The target is a MerR family transcriptional regulator from Actinomycetes.

Target sequence: MTTLTPAATADRTGVSLDTLRYYEREGLIGPIRRTAGGRRQYTEDDVFWIGLVTCFREAGLGIADLRGFVAMLRAEHSVQDRVAFLRERRTVLEERVEALRRAIKVLDEKIDYYGGA

Starting binder sequence: SSSDREEGFELARSIFAPRGERLAREVRRNGSERARRQLEDNARAALRAMAGPERANEENVRRLVSVYLPD

Predicted structure:
């Protein structure tokens, strides 16, 4: 079994050391193995989880949703269950997009009002 | 089924898109081999999680990466 140092893991994943610790603290990855001296040892499986969590975060999933999804994957829920979970989260994101669009329309109306007055 | 497989791939593509775009820009800007490896690793992870381990093969990884680096 090949393990990576924290620095090598950060380089491999493009994720900062602080973010790796945050992921571990929030239960999104791990538990992370330690040497006898207490240094973290990351596995290839850890690198997989780091990459996946990062993709989801950048796609806009919040930490609570991520924690739930990671738990679902670790519990070997069916692909159908995983898809259903993500469809529900997609719907929430669509609602947020529509709220932002409405806010933009309000701003446009204000701009027209002040610009036309 | 066939529609389930396509749905899994499209979901992986959707989740991957923001990070894929960032990493691809880095590759285009400076030819970073590190960024290219990260792009491939993250594409594989997204495919494995959303489409299943059978779909996280080199063909599908290449297909997903090519959306951002269409060489």
């Amino acid at each position: 079994m090949t393990t990576l140092t924290p620095a090598a893991t950060a380089d491999r994943t493009g994720v900062s050391l602080d973010t790796l610790r945050y992921y571990e603290r929030e239960g999104l990855i791990g538990p992370i193995r330690r040497t006898a001296g207490g240094r973290r040892q990351y596995t290839e499986d850890d690198v997989f989880w780091i990459g996946l969590v990062t993709c989801f975060r950048e796609a806009g999933l919040g930490i609570a949703d991520l924690r739930g999804f990671v738990a679902m994957l670790r519990a070997e829920h069916s692909v159908q269950d995983r898809v259903a979970f993500l469809r529900e989260r997609r719907t929430v994101l669509e609602e947020r997009v529509e709220a932002l669009r409405r806010a933009i329309k309000v701003l446009d109306e204000k701009i027209d009002y002040y610009g036309g007055a | 089924s066939s529609s389930d497989r396509e749905e899994g791939f499209e979901l992986a593509r959707s989740i991957f898109a923001p990070r894929g775009e960032r990493l691809a820009r880095e590759v285009r800007r400076n030819g970073s081999e590190r960024a290219r490896r990260q792009l491939e690793d993250n594409a594989r992870a997204a495919l494995r999680a959303m489409a299943g381990p059978e779909r996280a093969n080199e063909e599908n990884v290449r297909r997903l990466v090519s959306v951002y680096l269409p060489d």

All structures and outcomes here are computed, and none has been checked by experiment.

Q: What happens when the binder's glutamate 7 goes to tyrosine, asparagine 42 to leucine and alanine 49 to valine?

A: The variant is computed to be unfavorable, with no reliable placement. Glu7 paired with target Arg87, while Asn42 and Ala49 lay against target Cys55 and Leu52. Lost charge or added bulk could be responsible.

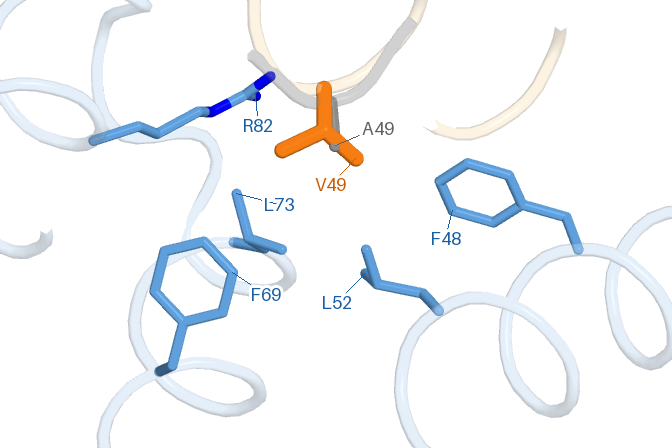
Alanine 49 to valine near target Phe48, Leu52 and Arg82, with the old side chain gray, the new orange and target residues blue. Dashes in these pictures mark polar contacts in a single prediction; a bond that most other predictions lack is treated as absent in the text.

Q: What about leucine 11 to proline and isoleucine 15 to lysine, in helix 1?

A: This is predicted to be very damaging, leaving the binding mode uncertain. Leu11 covered target Val83 and Leu86, and Ile15 covered target Cys55, Phe56 and Ala59. Proline probably disrupts the helix, while lysine brings charge to a nonpolar patch.

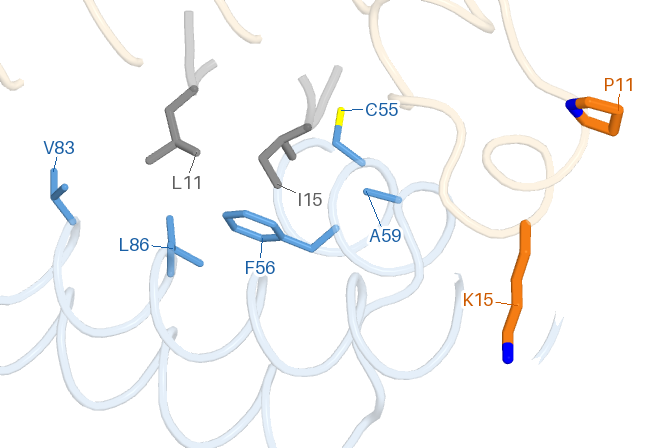
Leucine 11 to proline and isoleucine 15 to lysine, overlaid on the earlier pose by target Phe56, Val83 and Leu86.

Q: How do leucine 11 to methionine and arginine 48 to asparagine fare?

A: They are predicted to be tolerated, with no real gain, and are not kept. Met11 leaves target Val83 but retains Leu86, presumably because it is still hydrophobic. Asn48 rests on target Phe48, as arginine did.

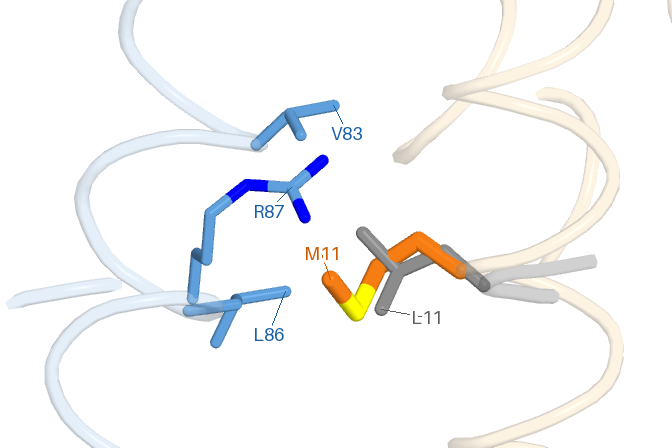
Leucine 11 to methionine beside target Val83, Leu86 and Arg87.

Q: What follows from phenylalanine 9 to tryptophan and serine 14 to alanine, in helix 1?

A: The pair is computed to be highly favorable, and both edits carry forward. Neither position consistently touches the target before or after, so contacts do not explain this. Alanine may steady the helix, or tryptophan the fold.

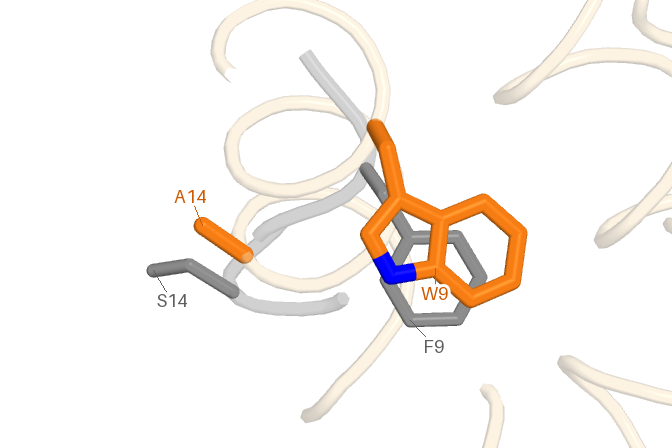
Phenylalanine 9 to tryptophan and serine 14 to alanine, with no target residue near enough to draw.

Q: How do glutamine 38 to glutamate and aspartate 41 to proline compare with the best design so far?

A: These helix 2 edits are predicted to be severely damaging, and no dependable complex emerges. Gln38 hydrogen-bonded to the backbone of target Asp11, and Asp41 paired with target Arg12. Glutamate's side chain cannot donate that bond, and proline removes the charge and likely bends the helix.

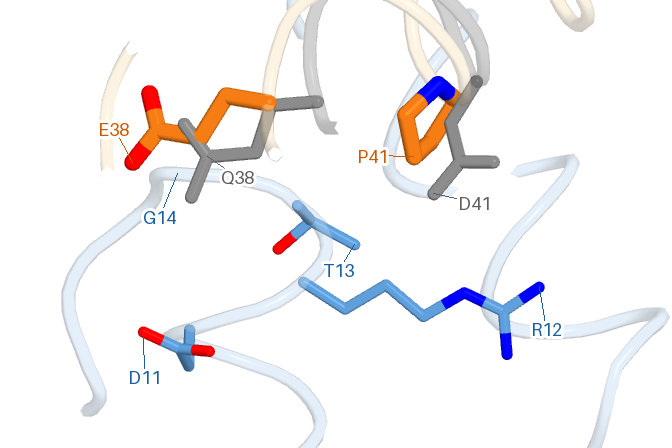
Glutamine 38 to glutamate and aspartate 41 to proline near target Asp11, Arg12 and Thr13.

Q: And aspartate 4 to leucine with arginine 48 to leucine?

A: The result is computed to be unfavorable. The leucines still touch target Gln80 and Phe48, but give up a hydrogen bond to Gln80 and a salt bridge to target Asp45. Binder Ala45 also leaves target Leu52. Nonpolar contact may not repay those losses.

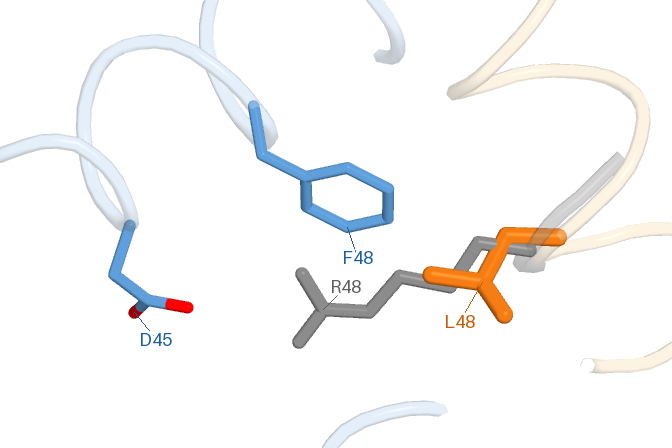
Arginine 48 to leucine beside target Asp45 and Phe48.

Q: What do arginine 34 to threonine and glutamine 38 to glycine do?

A: They are computed to be strongly unfavorable, with the binder's position unresolved. Both original residues hydrogen-bonded to the backbone of target Asp11, and Arg34 also paired with its charge. The shorter replacements probably cannot reach.

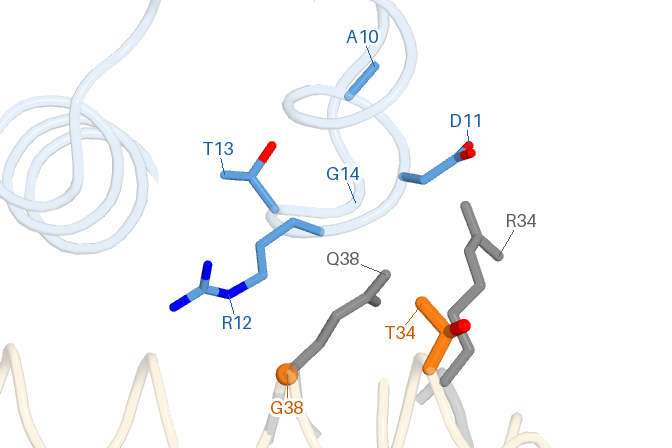
Arginine 34 to threonine and glutamine 38 to glycine near target Asp11 and Thr13.

Q: Suppose glutamate 7 goes to arginine, asparagine 42 to aspartate and alanine 45 to arginine?

A: The variant is predicted to be highly damaging and cannot be placed reliably. Arg7 could repel target Arg87, its former partner. The other edits bring charge where neutral residues met target Cys55, Phe48 and Leu52, a largely nonpolar surface.

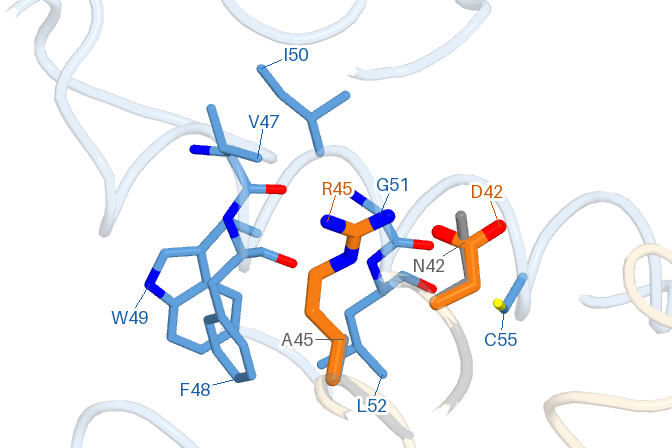
Asparagine 42 to aspartate and alanine 45 to arginine, overlaid on the earlier pose by target Phe48, Leu52 and Cys55.

Q: What comes of isoleucine 15 to lysine, arginine 22 to asparagine and arginine 34 to lysine?

A: Together they are computed to be very unfavorable, with no trustworthy arrangement. Ile15 met target Phe56, and the arginines paired with target Glu58 and Asp11. Lys15 recurs from an earlier setback, making it a suspect, though it is never tested alone.

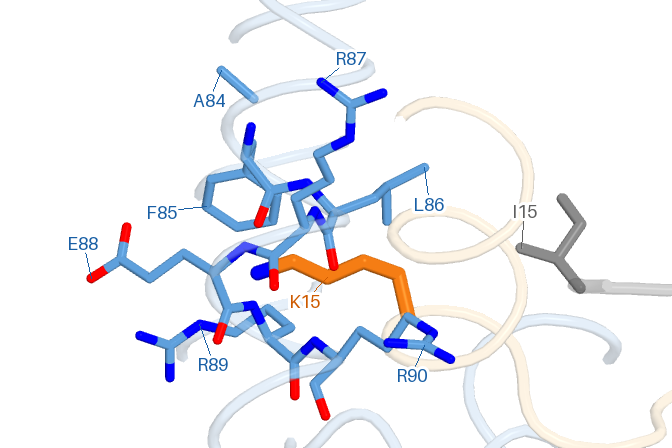
Isoleucine 15 to lysine, overlaid on the earlier pose, with target Ala84 through Arg90.

Q: How does the binder respond to phenylalanine 16 to glycine and arginine 19 to valine?

A: The edits are predicted to be severely damaging, and the docking becomes uncertain. Arg19 lay across target Thr54 and Cys55, paired with Glu58 and hydrogen-bonded to the Thr13 backbone. Valine lacks that reach and charge. Phe16 only grazed target Cys55, but glycine may loosen helix 1.

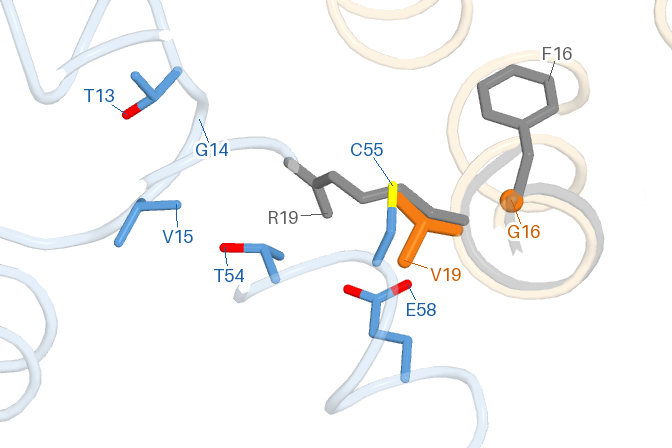
Phenylalanine 16 to glycine and arginine 19 to valine, overlaid on the earlier pose by target Thr13, Cys55 and Glu58.

Q: What about arginine 19 to leucine with asparagine 42 to serine?

A: This is computed to be strongly unfavorable. Leu19 preserves the packing against target Thr54, Cys55 and Glu58 but loses both polar links, suggesting that packing is insufficient. Ser42 only brushes target Cys55, and binder Gln38 shifts its hydrogen bond from target Asp11 to Thr13.

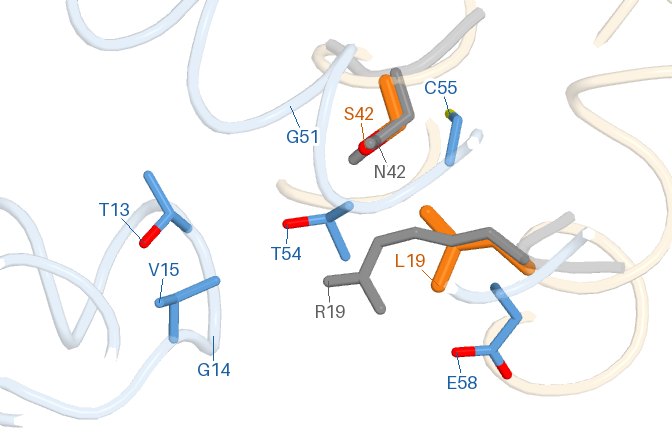
Arginine 19 to leucine and asparagine 42 to serine among target Thr13, Cys55 and Glu58.

Q: What is the effect of glutamate 7 to serine and alanine 49 to serine?

A: The pair is predicted to be very damaging. Ser7 loses target Val83 and Arg87. Ser49 keeps target Leu52 and a backbone hydrogen bond to Arg82, but drops Leu73. Binder Ala45 and Met50 lose contact with target Leu52 and Leu86, respectively, suggesting looser hydrophobic packing.

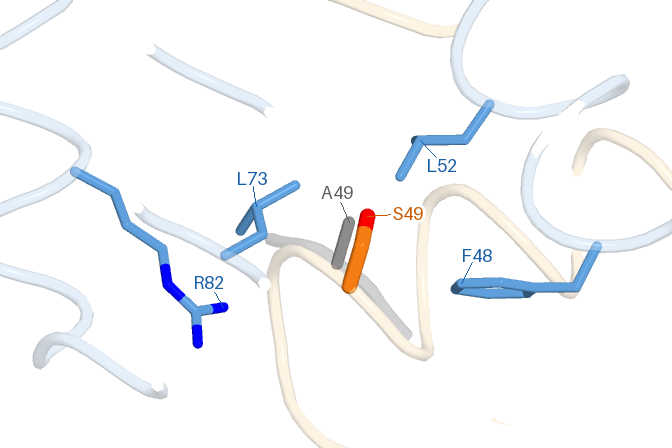
Alanine 49 to serine near target Leu52, Leu73 and Arg82.

Q: How do arginine 22 to asparagine and glutamine 38 to arginine fare?

A: They are computed to be unfavorable. Arg38 retains the bond to target Asp11's backbone and adds contact with Gly14. However, Asn22 offers target Glu58 a hydrogen bond in place of a salt bridge, and binder Ala45 leaves target Leu52. Those losses may outweigh the gain.

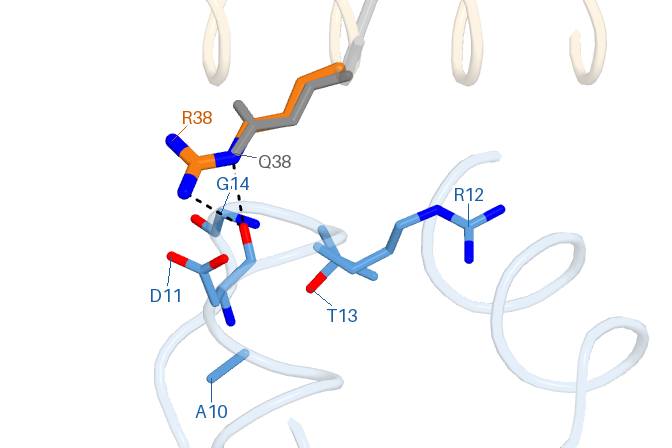
Glutamine 38 to arginine beside target Asp11, Thr13 and Gly14.

Q: What follows from arginine 5 to alanine and glycine 20 to alanine in helix 1, plus valine 67 to leucine in helix 3?

A: The variant is predicted to be advantageous and becomes the best design so far. None of these positions holds a steady contact with the target, before or after. Alanine and leucine suit helices better than glycine and valine, so a firmer fold is one possible explanation.

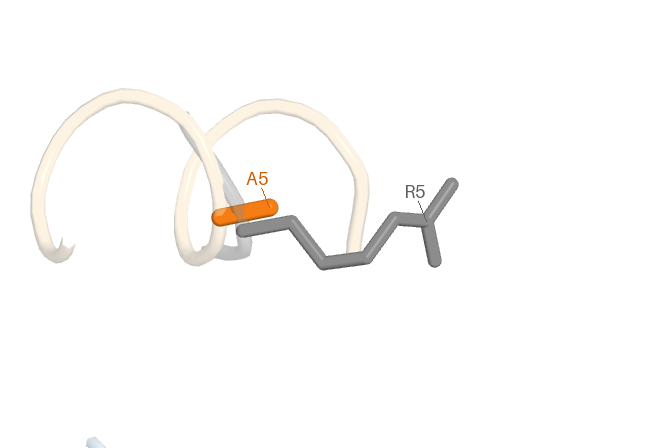
Arginine 5 to alanine, with no target residue near enough to draw.

Q: What happens with isoleucine 15 to alanine and arginine 19 to proline?

A: These are computed to be highly unfavorable, yielding no credible placement. Alanine shrinks the side chain that met target Phe56. Proline cannot reproduce arginine's links to target Thr13 and Glu58, and probably distorts helix 1.

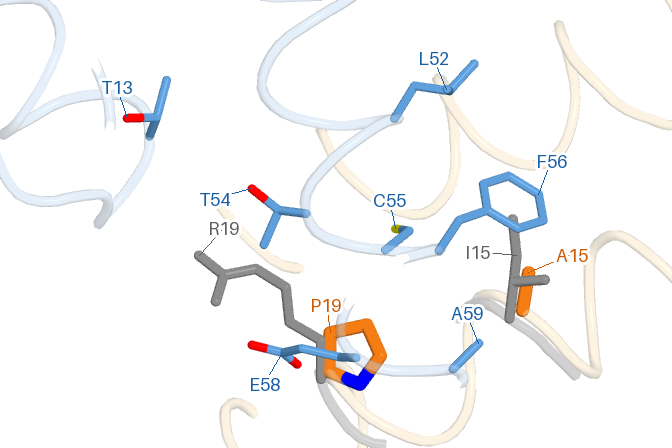
Isoleucine 15 to alanine and arginine 19 to proline near target Thr13, Phe56 and Glu58.

Q: And tryptophan 9 to phenylalanine with arginine 19 to alanine?

A: The combination is predicted to be severely damaging. Ala19 replaces arginine's network with just a backbone hydrogen bond to target Glu58. Position 9 stays off the interface, but reverting it may also undo some of the earlier gain.

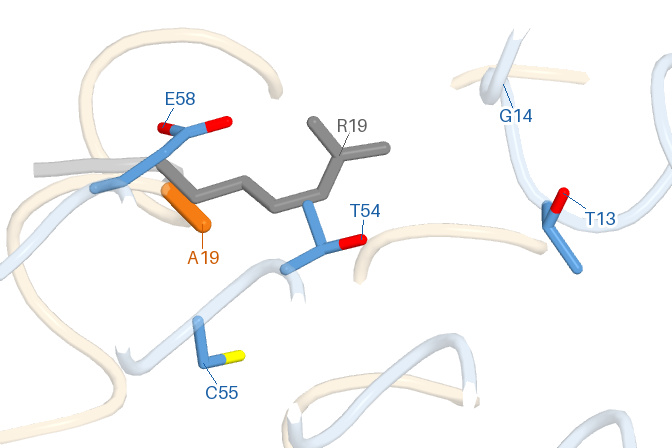
Arginine 19 to alanine facing target Thr13, Cys55 and Glu58.

Q: What if arginine 19 to alanine comes with arginine 48 to phenylalanine?

A: This is computed to be very unfavorable. Binder Phe48 keeps target Phe48 and adds target Leu52 and a backbone bond to Arg82, but forfeits the Asp45 salt bridge. Ala19 scarcely reaches target Glu58, and binder Gln38 loses its bond to target Asp11. The new contacts apparently cannot compensate.

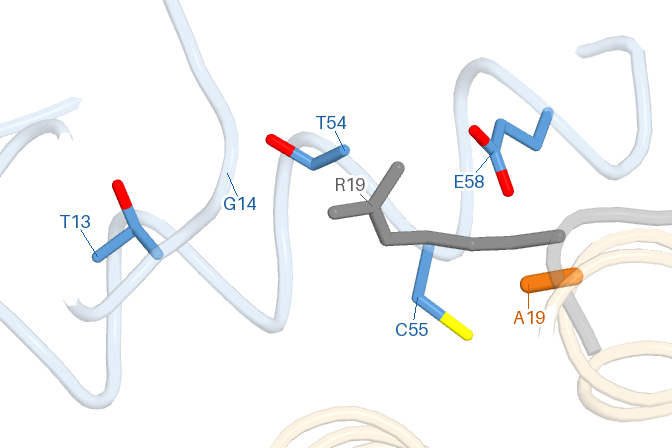
Arginine 19 to alanine beside target Thr13, Thr54 and Glu58.

Q: How do alanine 46 to valine in helix 2 and arginine 55 to glutamate in a loop fare?

A: Both are kept, as the variant is predicted to be advantageous. Ala46 only skimmed target Leu52, whereas Val46 sits against target Cys55, plausibly filling a gap. Binder position 55 stays clear of the target, though its charge reversal could contribute.

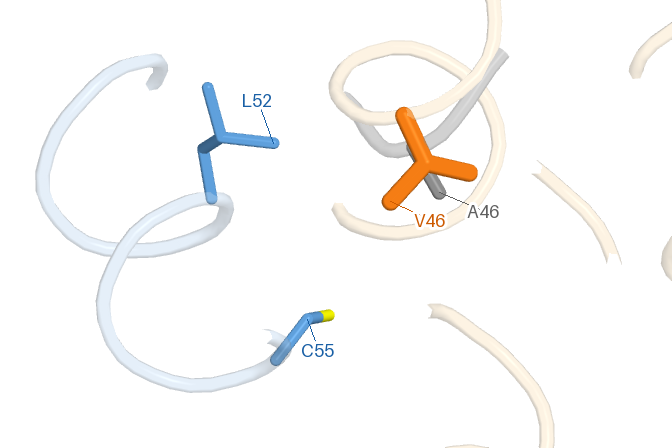
Alanine 46 to valine near target Leu52 and Cys55.

Q: What do aspartate 4 to valine and arginine 34 to glutamate do?

A: They are predicted to be tolerated, changing little, and are not kept. Position 4 remains marginal, near target Val79. Glu34 loses the salt bridge to target Asp11, while binder Ala45 regains target Leu52. That salt bridge therefore seems dispensable here.

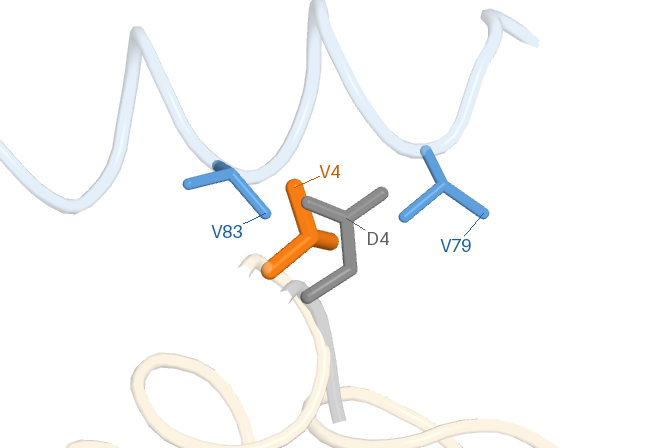
Aspartate 4 to valine by target Val79 and Val83, with the old binder overlaid on the new pose.

The best design overall is the variant that introduced binder Val46 and Glu55, and it also carries Ala5, Trp9, Ala14, Ala20 and Leu67. It is computed to be far more favorable than the start, with a confidently modelled interface.

Final binder sequence: SSSDAEEGWELARAIFAPRAERLAREVRRNGSERARRQLEDNARAVLRAMAGPEEANEENVRRLVSLYLPD

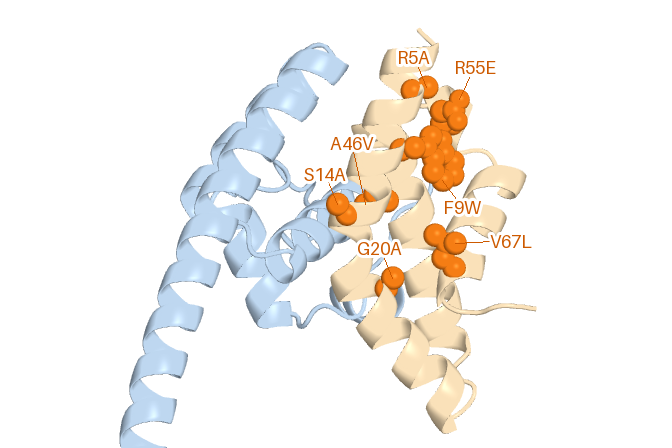
The final complex, with the target pale blue, the binder pale orange and side chains that differ from the start as orange spheres.

The predictions favor arginine at binder position 19, reaching target Glu58 and the Thr13 backbone. Every variant replacing it does much worse, although each has another edit too. Around it, they favor binder Arg22 for target Glu58, a hydrogen bond donor at 38 for the target Asp11 backbone, and Asp41 for target Arg12. Binder positions 4 and 34 look more flexible.

The nonpolar surface appears to want hydrophobic binder residues: Leu11 or methionine on target Leu86, Ile15 and Val46 on target Cys55, and Met50 on target Phe69 and Leu86. Small alanines at binder 45 and 49 suit target Phe48 and Leu52, and neutral Asn42 suits target Cys55. Away from the interface, the predictions favor Trp9 alongside helix-friendly residues. They disfavor variants that put proline or glycine in the contacting helices, add charge against the nonpolar surface, or remove binder Glu7.